User: I'd like to learn what makes a binder better against one particular surface. The target is a Mop domain-containing protein from Cytophagia, and the binder is a 75-residue minibinder.
Target sequence: MNSFKAKISDIKTSGSFSLVSLNANGLKLKSIVIDTPETADYIQLNNEVNVIFKELEASIAIQANLPISLQNQISGDITDIQKGQLLARITLQTQVGPITSVITSGSADKLGLTVGQEVFALIKTNELMLSKE
Starting binder sequence: GVISREEFEEALDFLKQLVKDNAEKFSDLELRFFEIRFSRIERIFKHHKELVEIFLSLVYDDIQEELLVAYEFNQ

This is the structural model for those sequences.
Amino acid sequence: MNSFKAKISDIKTSGSFSLVSLNANGLKLKSIVIDTPETADYIQLNNEVNVIFKELEASIAIQANLPISLQNQISGDITDIQKGQLLARITLQTQVGPITSVITSGSADKLGLTVGQEVFALIKTNELMLSKE
Amino acid sequence: GVISREEFEEALDFLKQLVKDNAEKFSDLELRFFEIRFSRIERIFKHHKELVEIFLSLVYDDIQEELLVAYEFNQ
Repeated sequence: MNSFKAKISDIKTSGSFSLVSLNANGLKLKSIVIDTPETADYIQLNNEVNVIFKELEASIAIQANLPISLQNQISGDITDIQKGQLLARITLQTQVGPITSVITSGSADKLGLTVGQEVFALIKTNELMLSKE
Repeated sequence: GVISREEFEEALDFLKQLVKDNAEKFSDLELRFFEIRFSRIERIFKHHKELVEIFLSLVYDDIQEELLVAYEFNQ
């Protein structure tokens, strides 16, 4: 499980959903939530929030800026690779601190992941959870 | 169909008990993640009853996925 602090920089609400733009130490992120400023008081411009996401929801790309719809890309250097039987936990050092991604062991092998390699964690907007401090 | 309050409370209590029964397998951050998920489902039941069954299923999947991660790495 990953968590770091971010500040809300923009909010676009439609119906019951909000697209929340975030800034975490210069890293720009987006989260789509089933909350609005009317239903959740933490959704306000300039509020500090926790960003929380599961390790299993973070994919690894070995190239920057892939032409894909995933809006959250966190660059980092691999500091650890822990292999289980089916899964591998990849730890990155990033500008928001340590981040972990869990992918299949076969995917880790196919990508040739090694400690010291720069990679990019990719997370869907709906997989970032926000909470108040 | 639309879940009744009784059915919702039973399903939510089942998920809470599942987390409680496995609490030693989870970090404090994972336990907090589940608490936030439970609070959110209650808001969804209040405001968007038609989506509640989907979100209950997603939280069940969250618990199972975190148990899988715990099984793989917490030897």
Which part of the target does the binder cover?

Expert: It covers a mostly greasy surface with charged spots. Binder helix 2 lies over the target's Met1, Met129 and Ile34: Leu29 and Phe33 pack on Met1, Ile36 on Met129, and Ile44 on Ile34. Nearby, Arg40 and Arg43 form salt bridges with the target's Asp35. On helix 3, Asp62 and Glu65 pair with the target's Lys54, while Phe73 packs among Gln82, Leu87, Ala88, Arg89 and Val102. Structures and outcomes alike are computed, not measured: each binding change reflects how a structure prediction model scores that variant's interface. I'll call the running best the parent sequence; a variant replaces it only if predicted to bind better.

User: Round one is R37K. Arg37, on helix 2, packs on the target's Met129. Is the variant worth pursuing for binding?

Expert: Not for binding; it's predicted to be essentially unchanged, so the parent sequence stays. Lys37 still packs on Met129. Both side chains are long and positively charged, which probably explains why the swap matters so little.

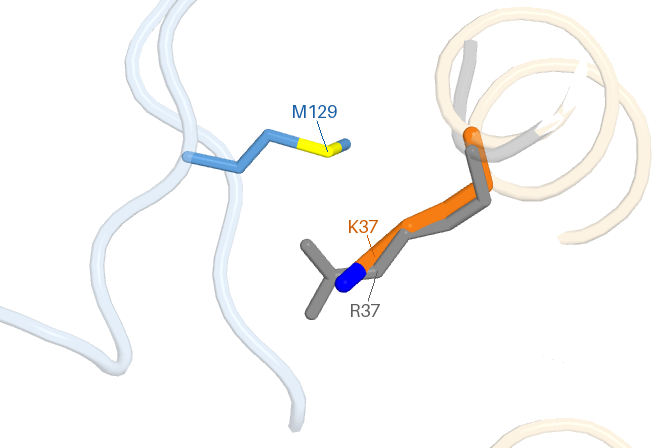
R37K beside the target's Met129, with the old side chain in gray, the new one in orange and the target's residue in blue. Only one of the repeated predictions is pictured each time, with dashes for its possible hydrogen bonds; the description keeps to bonds found in a majority of the models.

User: Next is E30V/R37K/F55Y/E65D. Glu30 packs on the target's Met1 but sits near Glu55, a like charge. Arg37 touches Met129, and Phe55 packs on Ile34. Glu65 pairs with Lys54 and packs on Leu56, with like-charged Glu57 close by. Is predicted binding lower or higher?

Expert: Higher, so this becomes the parent sequence. Val30 keeps the contact with Met1 and no longer puts a negative charge near the target's Glu55, which may help. Lys37, Tyr55 and Asp65 keep the contacts of the residues they replace. R37K was neutral alone, but the predictions can't divide the credit among the other mutations.

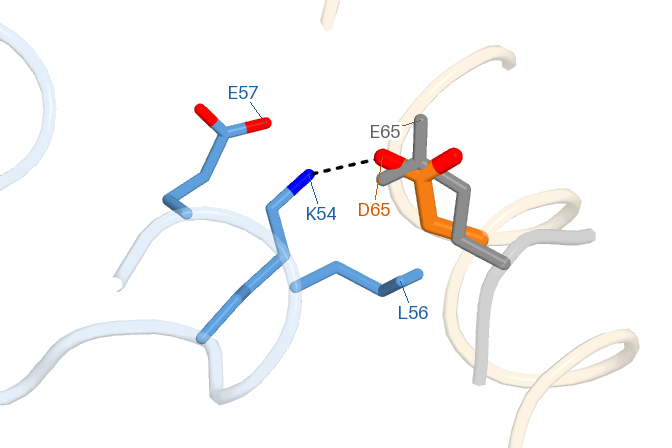
E65D, one of the four mutations, near the target's Lys54, Leu56 and Glu57.

User: Now I36V/Y55L/F73W. Ile36 packs on the target's Met129 and Ser131, Tyr55 on Ile34, and Phe73 on Gln82, Leu87, Ala88, Arg89 and Val102. Does this variant show enhanced predicted affinity over the parent sequence?

Expert: No, it's greatly diminished, and the parent sequence stays. Oddly, all three new residues keep their predecessors' contacts; only His48 loses its packing on the target's Ile34. Tryptophan is bulkier than phenylalanine and may fit poorly at 73, but with three mutations together that remains a guess.

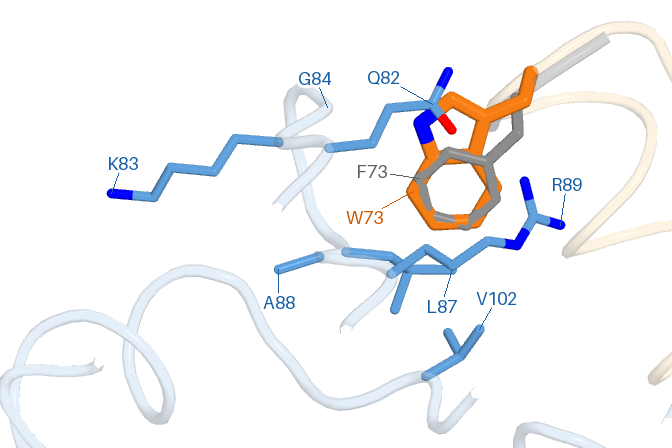
F73W among the target's Gln82, Lys83, Gly84, Leu87, Ala88, Arg89 and Val102.

User: What about I36V alone? Ile36 packs on the target's Met129 and Ser131. Does the variant gain or lose affinity for the target?

Expert: Neither; predicted affinity is about the same, and the parent sequence stays. Val36 keeps both contacts, and Phe33 now reaches the target's Ile52. Arg40, however, loses its salt bridge with Asp35 and its hydrogen bonds to Tyr42 and the backbone of Leu130. Valine is only slightly smaller than isoleucine, so a small effect at 36 is plausible.

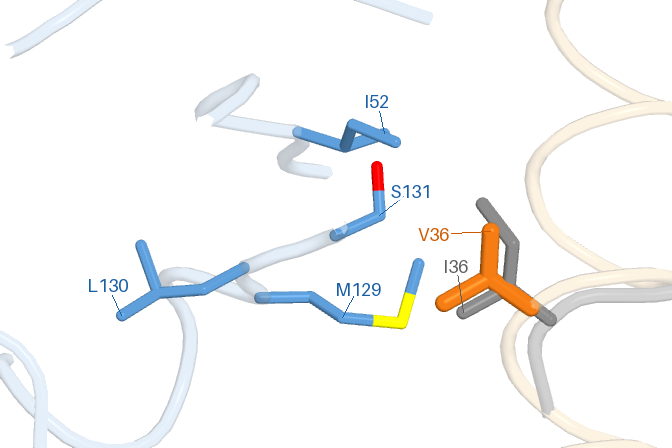
I36V near the target's Ile52, Met129, Leu130 and Ser131.

User: The next round is R32Y. Arg32, on helix 2, has no steady contact with the target. How would you describe the impact on binding?

Expert: Negligible, most likely, by prediction; the parent sequence stays. Tyr32 does find new partners, packing on the target's Ile52 and hydrogen bonding to Ser131. Those contacts bring no predicted gain, perhaps because this spot lies at the margin of the interface.

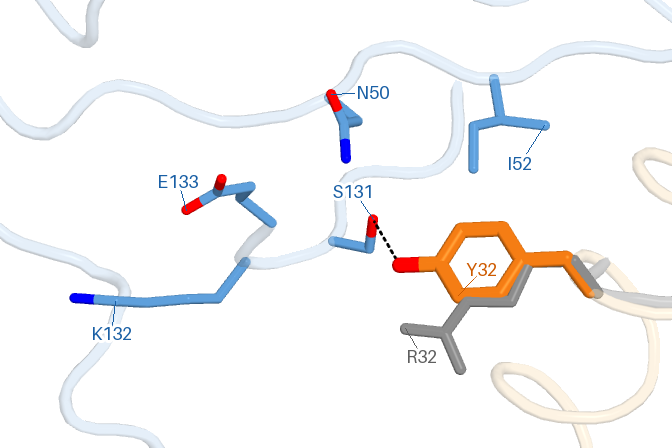
R32Y with the target's Asn50, Ile52, Ser131, Lys132 and Glu133.

User: Then F33W/L51E/Y55F. Phe33 packs on the target's Met1, Lys54 and Met129. Leu51 only grazes Ile34, and Tyr55 packs on Ile34. Is this one worth pursuing for binding?

Expert: No, it's predicted to bind worse, so the parent sequence stays. Trp33 keeps its contacts and adds Ile52, and Phe55 still packs on Ile34. Glu51 has no steady contact, while His47 and Glu66 lose their packing on Thr39 and Met1. A charge placed beside greasy Ile34 could hurt, though the mutations can't be separated here.

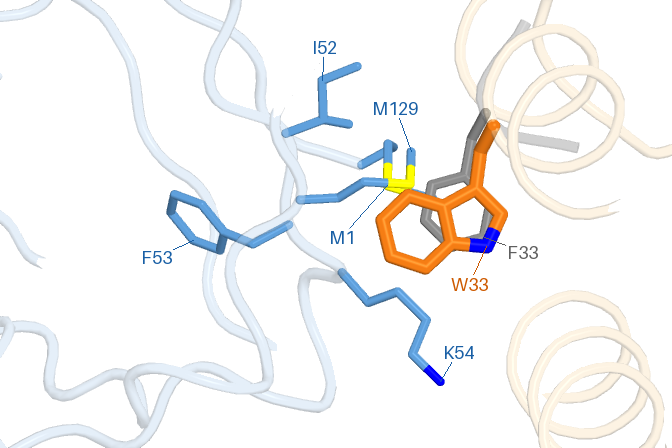
F33W near the target's Met1, Ile52, Phe53, Lys54 and Met129.

User: On to L68F. Leu68, on helix 3, packs on the target's Leu87. Is predicted binding lower or higher after the change?

Expert: Neither; it's essentially the same, and the parent sequence stays. Phe68 packs on Leu86 as well as Leu87, while Glu66 loses its packing on Met1. Both leucine and phenylalanine are greasy, so this patch probably accepts either.

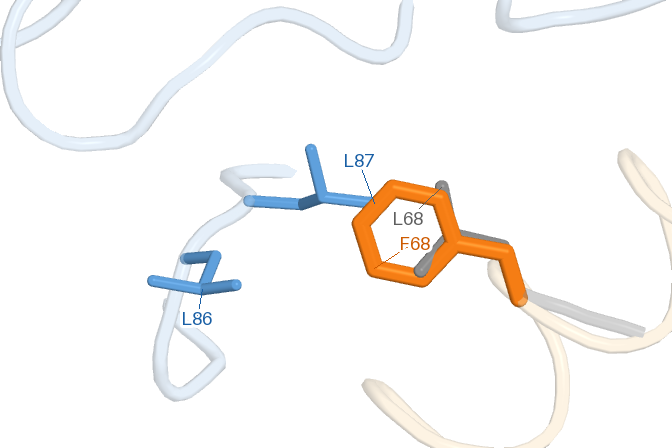
L68F against the target's Leu86 and Leu87.

User: Now I36L/R40M/R43L/E66N. Ile36 packs on the target's Met129 and Ser131. Arg40 pairs with Asp35 and hydrogen bonds to Tyr42 and the backbone of Leu130. Arg43 also pairs with Asp35, and Glu66 packs on Met1 near like-charged Glu55. Does the variant show enhanced affinity?

Expert: No, diminished, according to the prediction; the parent sequence stays. Leu36 keeps its contacts, but Met40 packs only on Ile34, Leu43 has no steady contact, and Asn66 just grazes Met1 and Lys54. Losing both positive partners of the target's Asp35 is a likely contributor, though not a proven one.

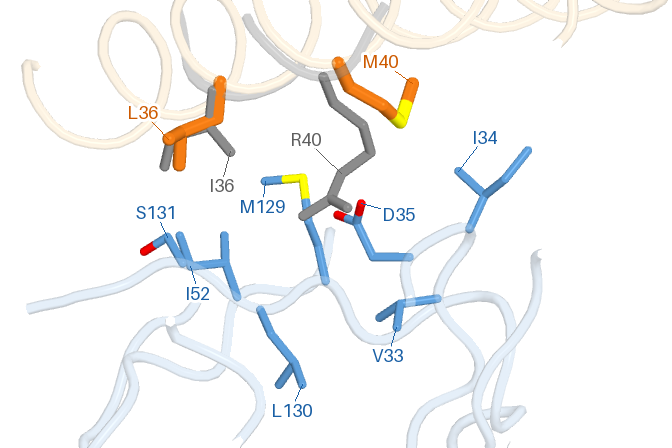
R40M and I36L near the target's Val33, Ile34, Asp35, Ile52, Met129, Leu130 and Ser131.

User: Next, I36V/R40Q/H48N. Ile36 and Arg40 have the contacts just described, and His48 hydrogen bonds to the target's Ser16 and packs on Ser16 and Ile34. Does this variant gain or lose affinity?

Expert: It gains predicted affinity and becomes the parent sequence. Val36 keeps its contacts, and Gln40 gives up Arg40's polar ones to pack on Ile34. Asn48 keeps the hydrogen bond to Ser16 and the packing on Ile34, and Phe33 now reaches Ile52. I36V was neutral by itself, so the gain probably involves R40Q, H48N or the combination. The contact list alone doesn't explain it.

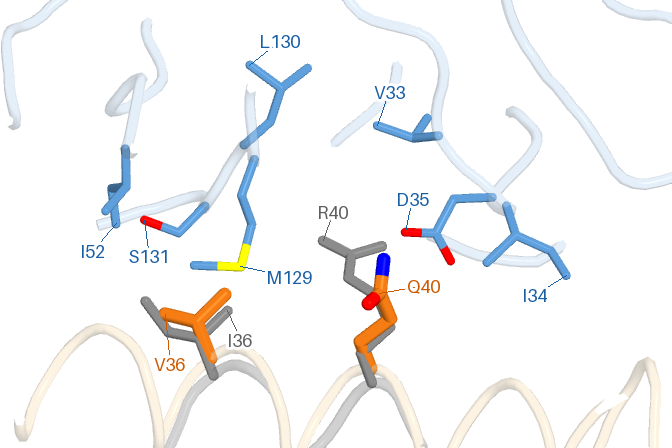
R40Q and I36V near the target's Val33, Ile34, Asp35, Ile52, Met129, Leu130 and Ser131.

User: Then R32Q/E66D/V69K. Arg32 grazes the target's Ser131, Glu66 packs on Met1 near Glu55, and Val69 packs on Leu56. How would you describe the impact on binding?

Expert: Strongly negative, most likely, by prediction; the parent sequence stays. Lys69 gains a salt bridge with the target's Glu55 and still packs on Leu56. Gln32 only brushes Asn50, and Asp66 barely reaches Met1, perhaps because aspartate is shorter than glutamate. Which mutation does the most harm is unclear, but the new salt bridge doesn't rescue the variant.

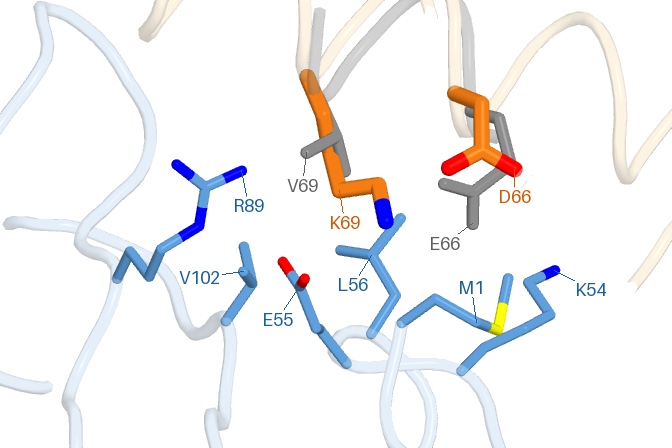
V69K and E66D near the target's Met1, Lys54, Glu55, Leu56, Arg89 and Val102.

User: Now a single mutation, L58K. Leu58, on helix 3, has no steady contact with the target. Is it worth pursuing for binding?

Expert: Yes, it's predicted to bind better, and it becomes the parent sequence. Lys58 forms a salt bridge with the target's Glu127, though it also sits near like-charged Lys54. The new attraction probably outweighs that repulsion, and since nothing else changed, the gain belongs to this mutation.

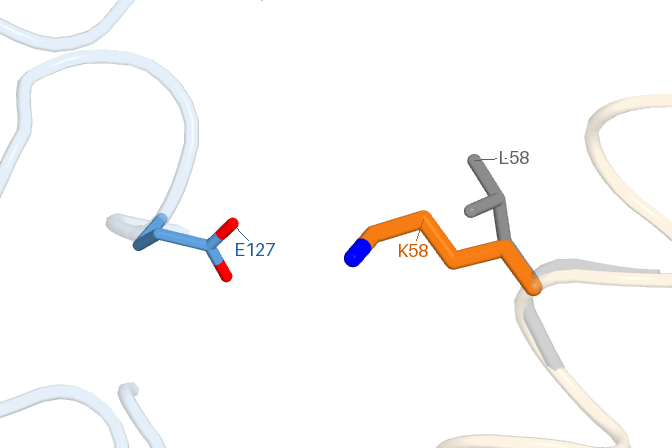
L58K and the target's Glu127.

User: The next round is F33L/R43A/E66I. Phe33 packs on the target's Met1, Ile52, Lys54 and Met129. Arg43 pairs with Asp35, and Glu66 packs on Met1 near Glu55. Is predicted binding lower or higher?

Expert: Much lower, so the parent sequence stays. Leu33 keeps only Met1 and Ile52, Ala43 has no steady contact, and Ile66 still packs on Met1. Val36 also loses Met129 and Ser131. Leucine is smaller than phenylalanine and may fill this area less well, but the three changes can't be told apart.

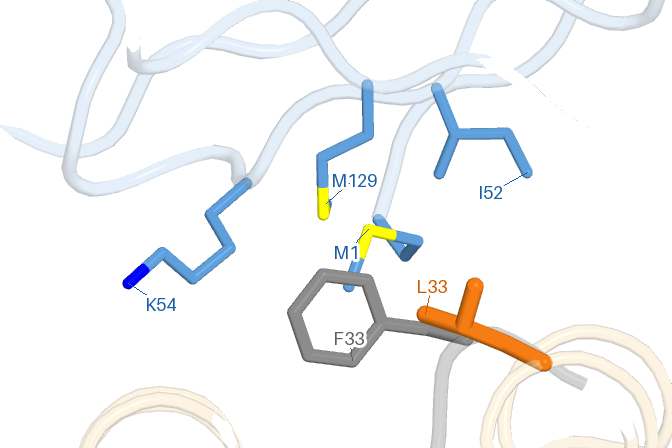
F33L near the target's Met1, Ile52, Lys54 and Met129.

User: What about F33P/H47V/K58M/D65L? Phe33 has the contacts just listed, and His47 packs on the target's Thr39. Lys58 pairs with Glu127 near Lys54. Asp65 pairs with Lys54 and packs on Leu56, near Glu57. Does it show enhanced affinity?

Expert: No, predicted affinity is far lower, and the parent sequence stays. The model doesn't settle on a reliable placement for this variant, so there are no new contacts to interpret. Proline tends to disrupt helices, and position 33 is within one, so that may contribute, alongside the loss of two charged partners.

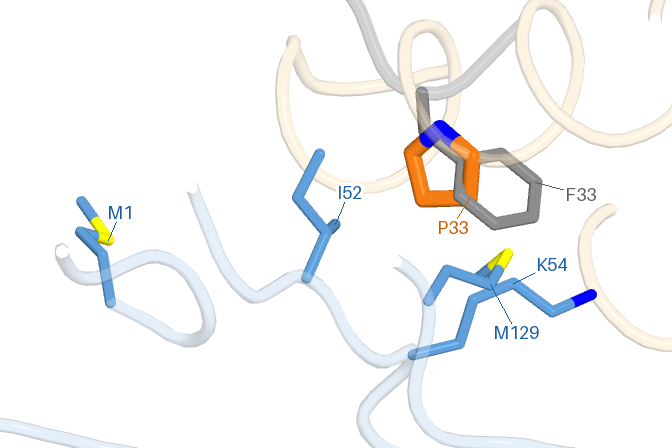
F33P near the target's Met1, Ile52, Lys54 and Met129.

User: Then Q40N/L51Y/E66K/F73P. Gln40 packs on the target's Ile34, and Leu51 grazes Phe17 and Ile34. Glu66 packs on Met1 near Glu55, and Phe73 packs on Gln82, Leu87, Ala88, Arg89 and Val102. Does the variant gain or lose affinity?

Expert: It loses a great deal of predicted affinity; the parent sequence stays. Again the predicted placement is too uncertain to read contacts from. Replacing Phe73 removes a large aromatic side chain from a well-packed site, a plausible but unisolated cause.

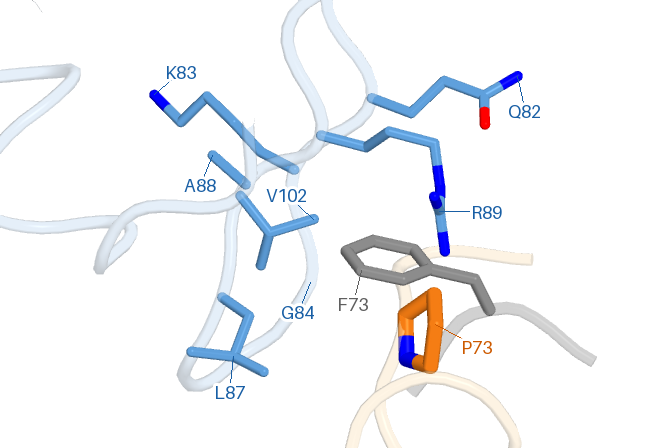
F73P among the target's Gln82, Lys83, Gly84, Leu87, Ala88, Arg89 and Val102.

User: Next, V30T/S39E/N48A. Val30 packs on the target's Met1, Ser39 has no steady contact, and Asn48 hydrogen bonds to Ser16 and packs on Ile34. How would you describe the impact?

Expert: Negligible, most likely, by prediction; the parent sequence stays. Thr30 only skims Met1, Glu39 still touches nothing steadily, and Ala48 loses the hydrogen bond, barely meeting Ser16 and Ile34. Leu51 now packs on Phe17, which may offset some of that loss.

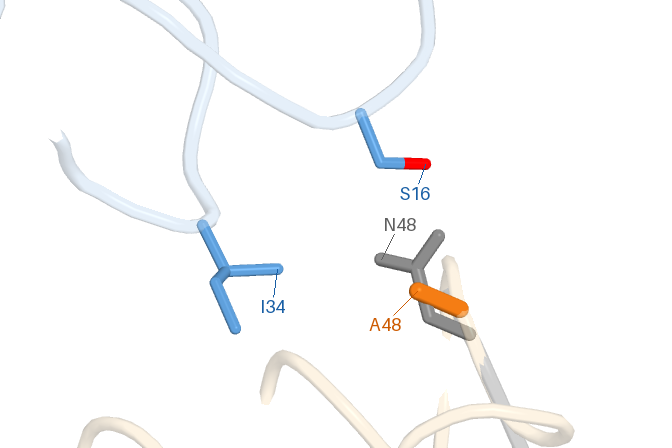
N48A near the target's Ser16 and Ile34.

User: And E66K alone? Glu66 packs on the target's Met1, with like-charged Glu55 nearby. Is this variant worth pursuing for binding?

Expert: No, it's predicted to bind far worse, and the parent sequence stays. Yet Lys66 still packs on Met1 and swaps a like-charge clash for a salt bridge with Glu55. The contacts don't explain the drop, a reminder that a sensible new salt bridge can still accompany a large predicted loss.

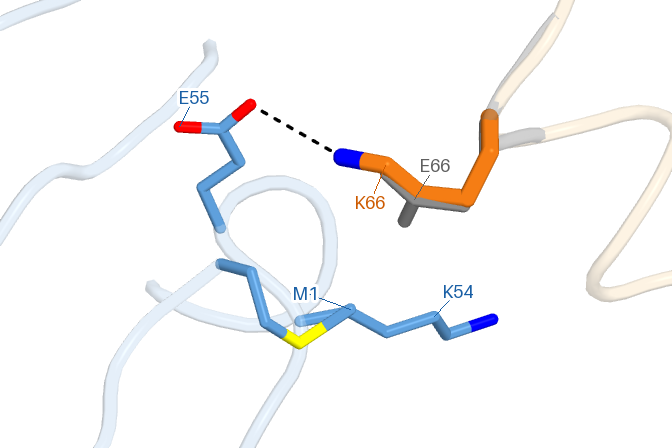
E66K near the target's Met1, Lys54 and Glu55.

User: So which design comes out on top?

Expert: The L58K variant, which carries E30V/I36V/R37K/R40Q/H48N/F55Y/L58K/E65D relative to the start. It's predicted to bind far better than the starting design.
Final binder sequence: GVISREEFEEALDFLKQLVKDNAEKFSDLVLRFFEVKFSQIERIFKHNKELVEIYLSKVYDDIQDELLVAYEFNQ

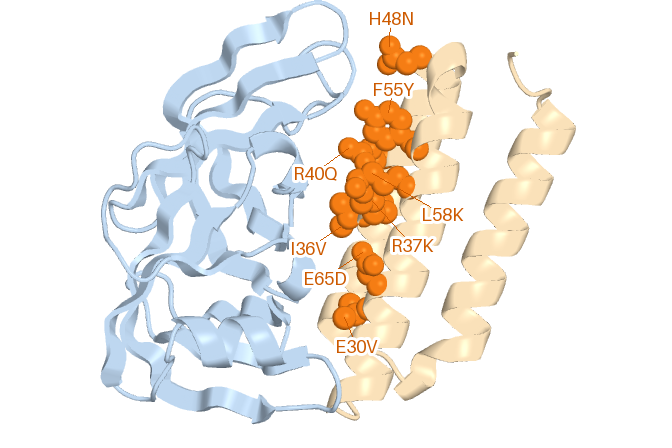
The whole final complex, with the target in pale blue, the binder in pale orange and the side chains that differ from the start as orange spheres.

User: What does this target want from a binder, then?

Expert: The predictions favor a greasy helix 2 face over the target's Met1, Ile52 and Met129. Keep Phe33 there: tryptophan, leucine and proline each appeared only in losing variants, though always with other changes. Position 36 accepts valine as readily as isoleucine, and 37 accepts lysine or arginine. Valine at 30 avoids the like charge near the target's Glu55, but threonine was tolerated in a neutral combination.

Around the target's Asp35, keep Arg43, since both variants that lost it fared worse, again in company. Position 40 needn't be positive: glutamine sits in the final design.

On helix 3, the clearest gain is a positive residue at 58, facing the target's Glu127. An acidic residue at 65 suits Lys54, and Phe73 looks best left alone, because tryptophan and proline both came with large predicted losses. Leu68 can become phenylalanine without a predicted cost. Above all, keep Glu66: every replacement came with a predicted loss, and lysine did so alone, for reasons the contacts don't show.

Avoid proline within these helices, and don't count on new contacts by themselves. Tyr32 gained some with no predicted benefit, and Lys66 gained a salt bridge while predicted binding fell sharply.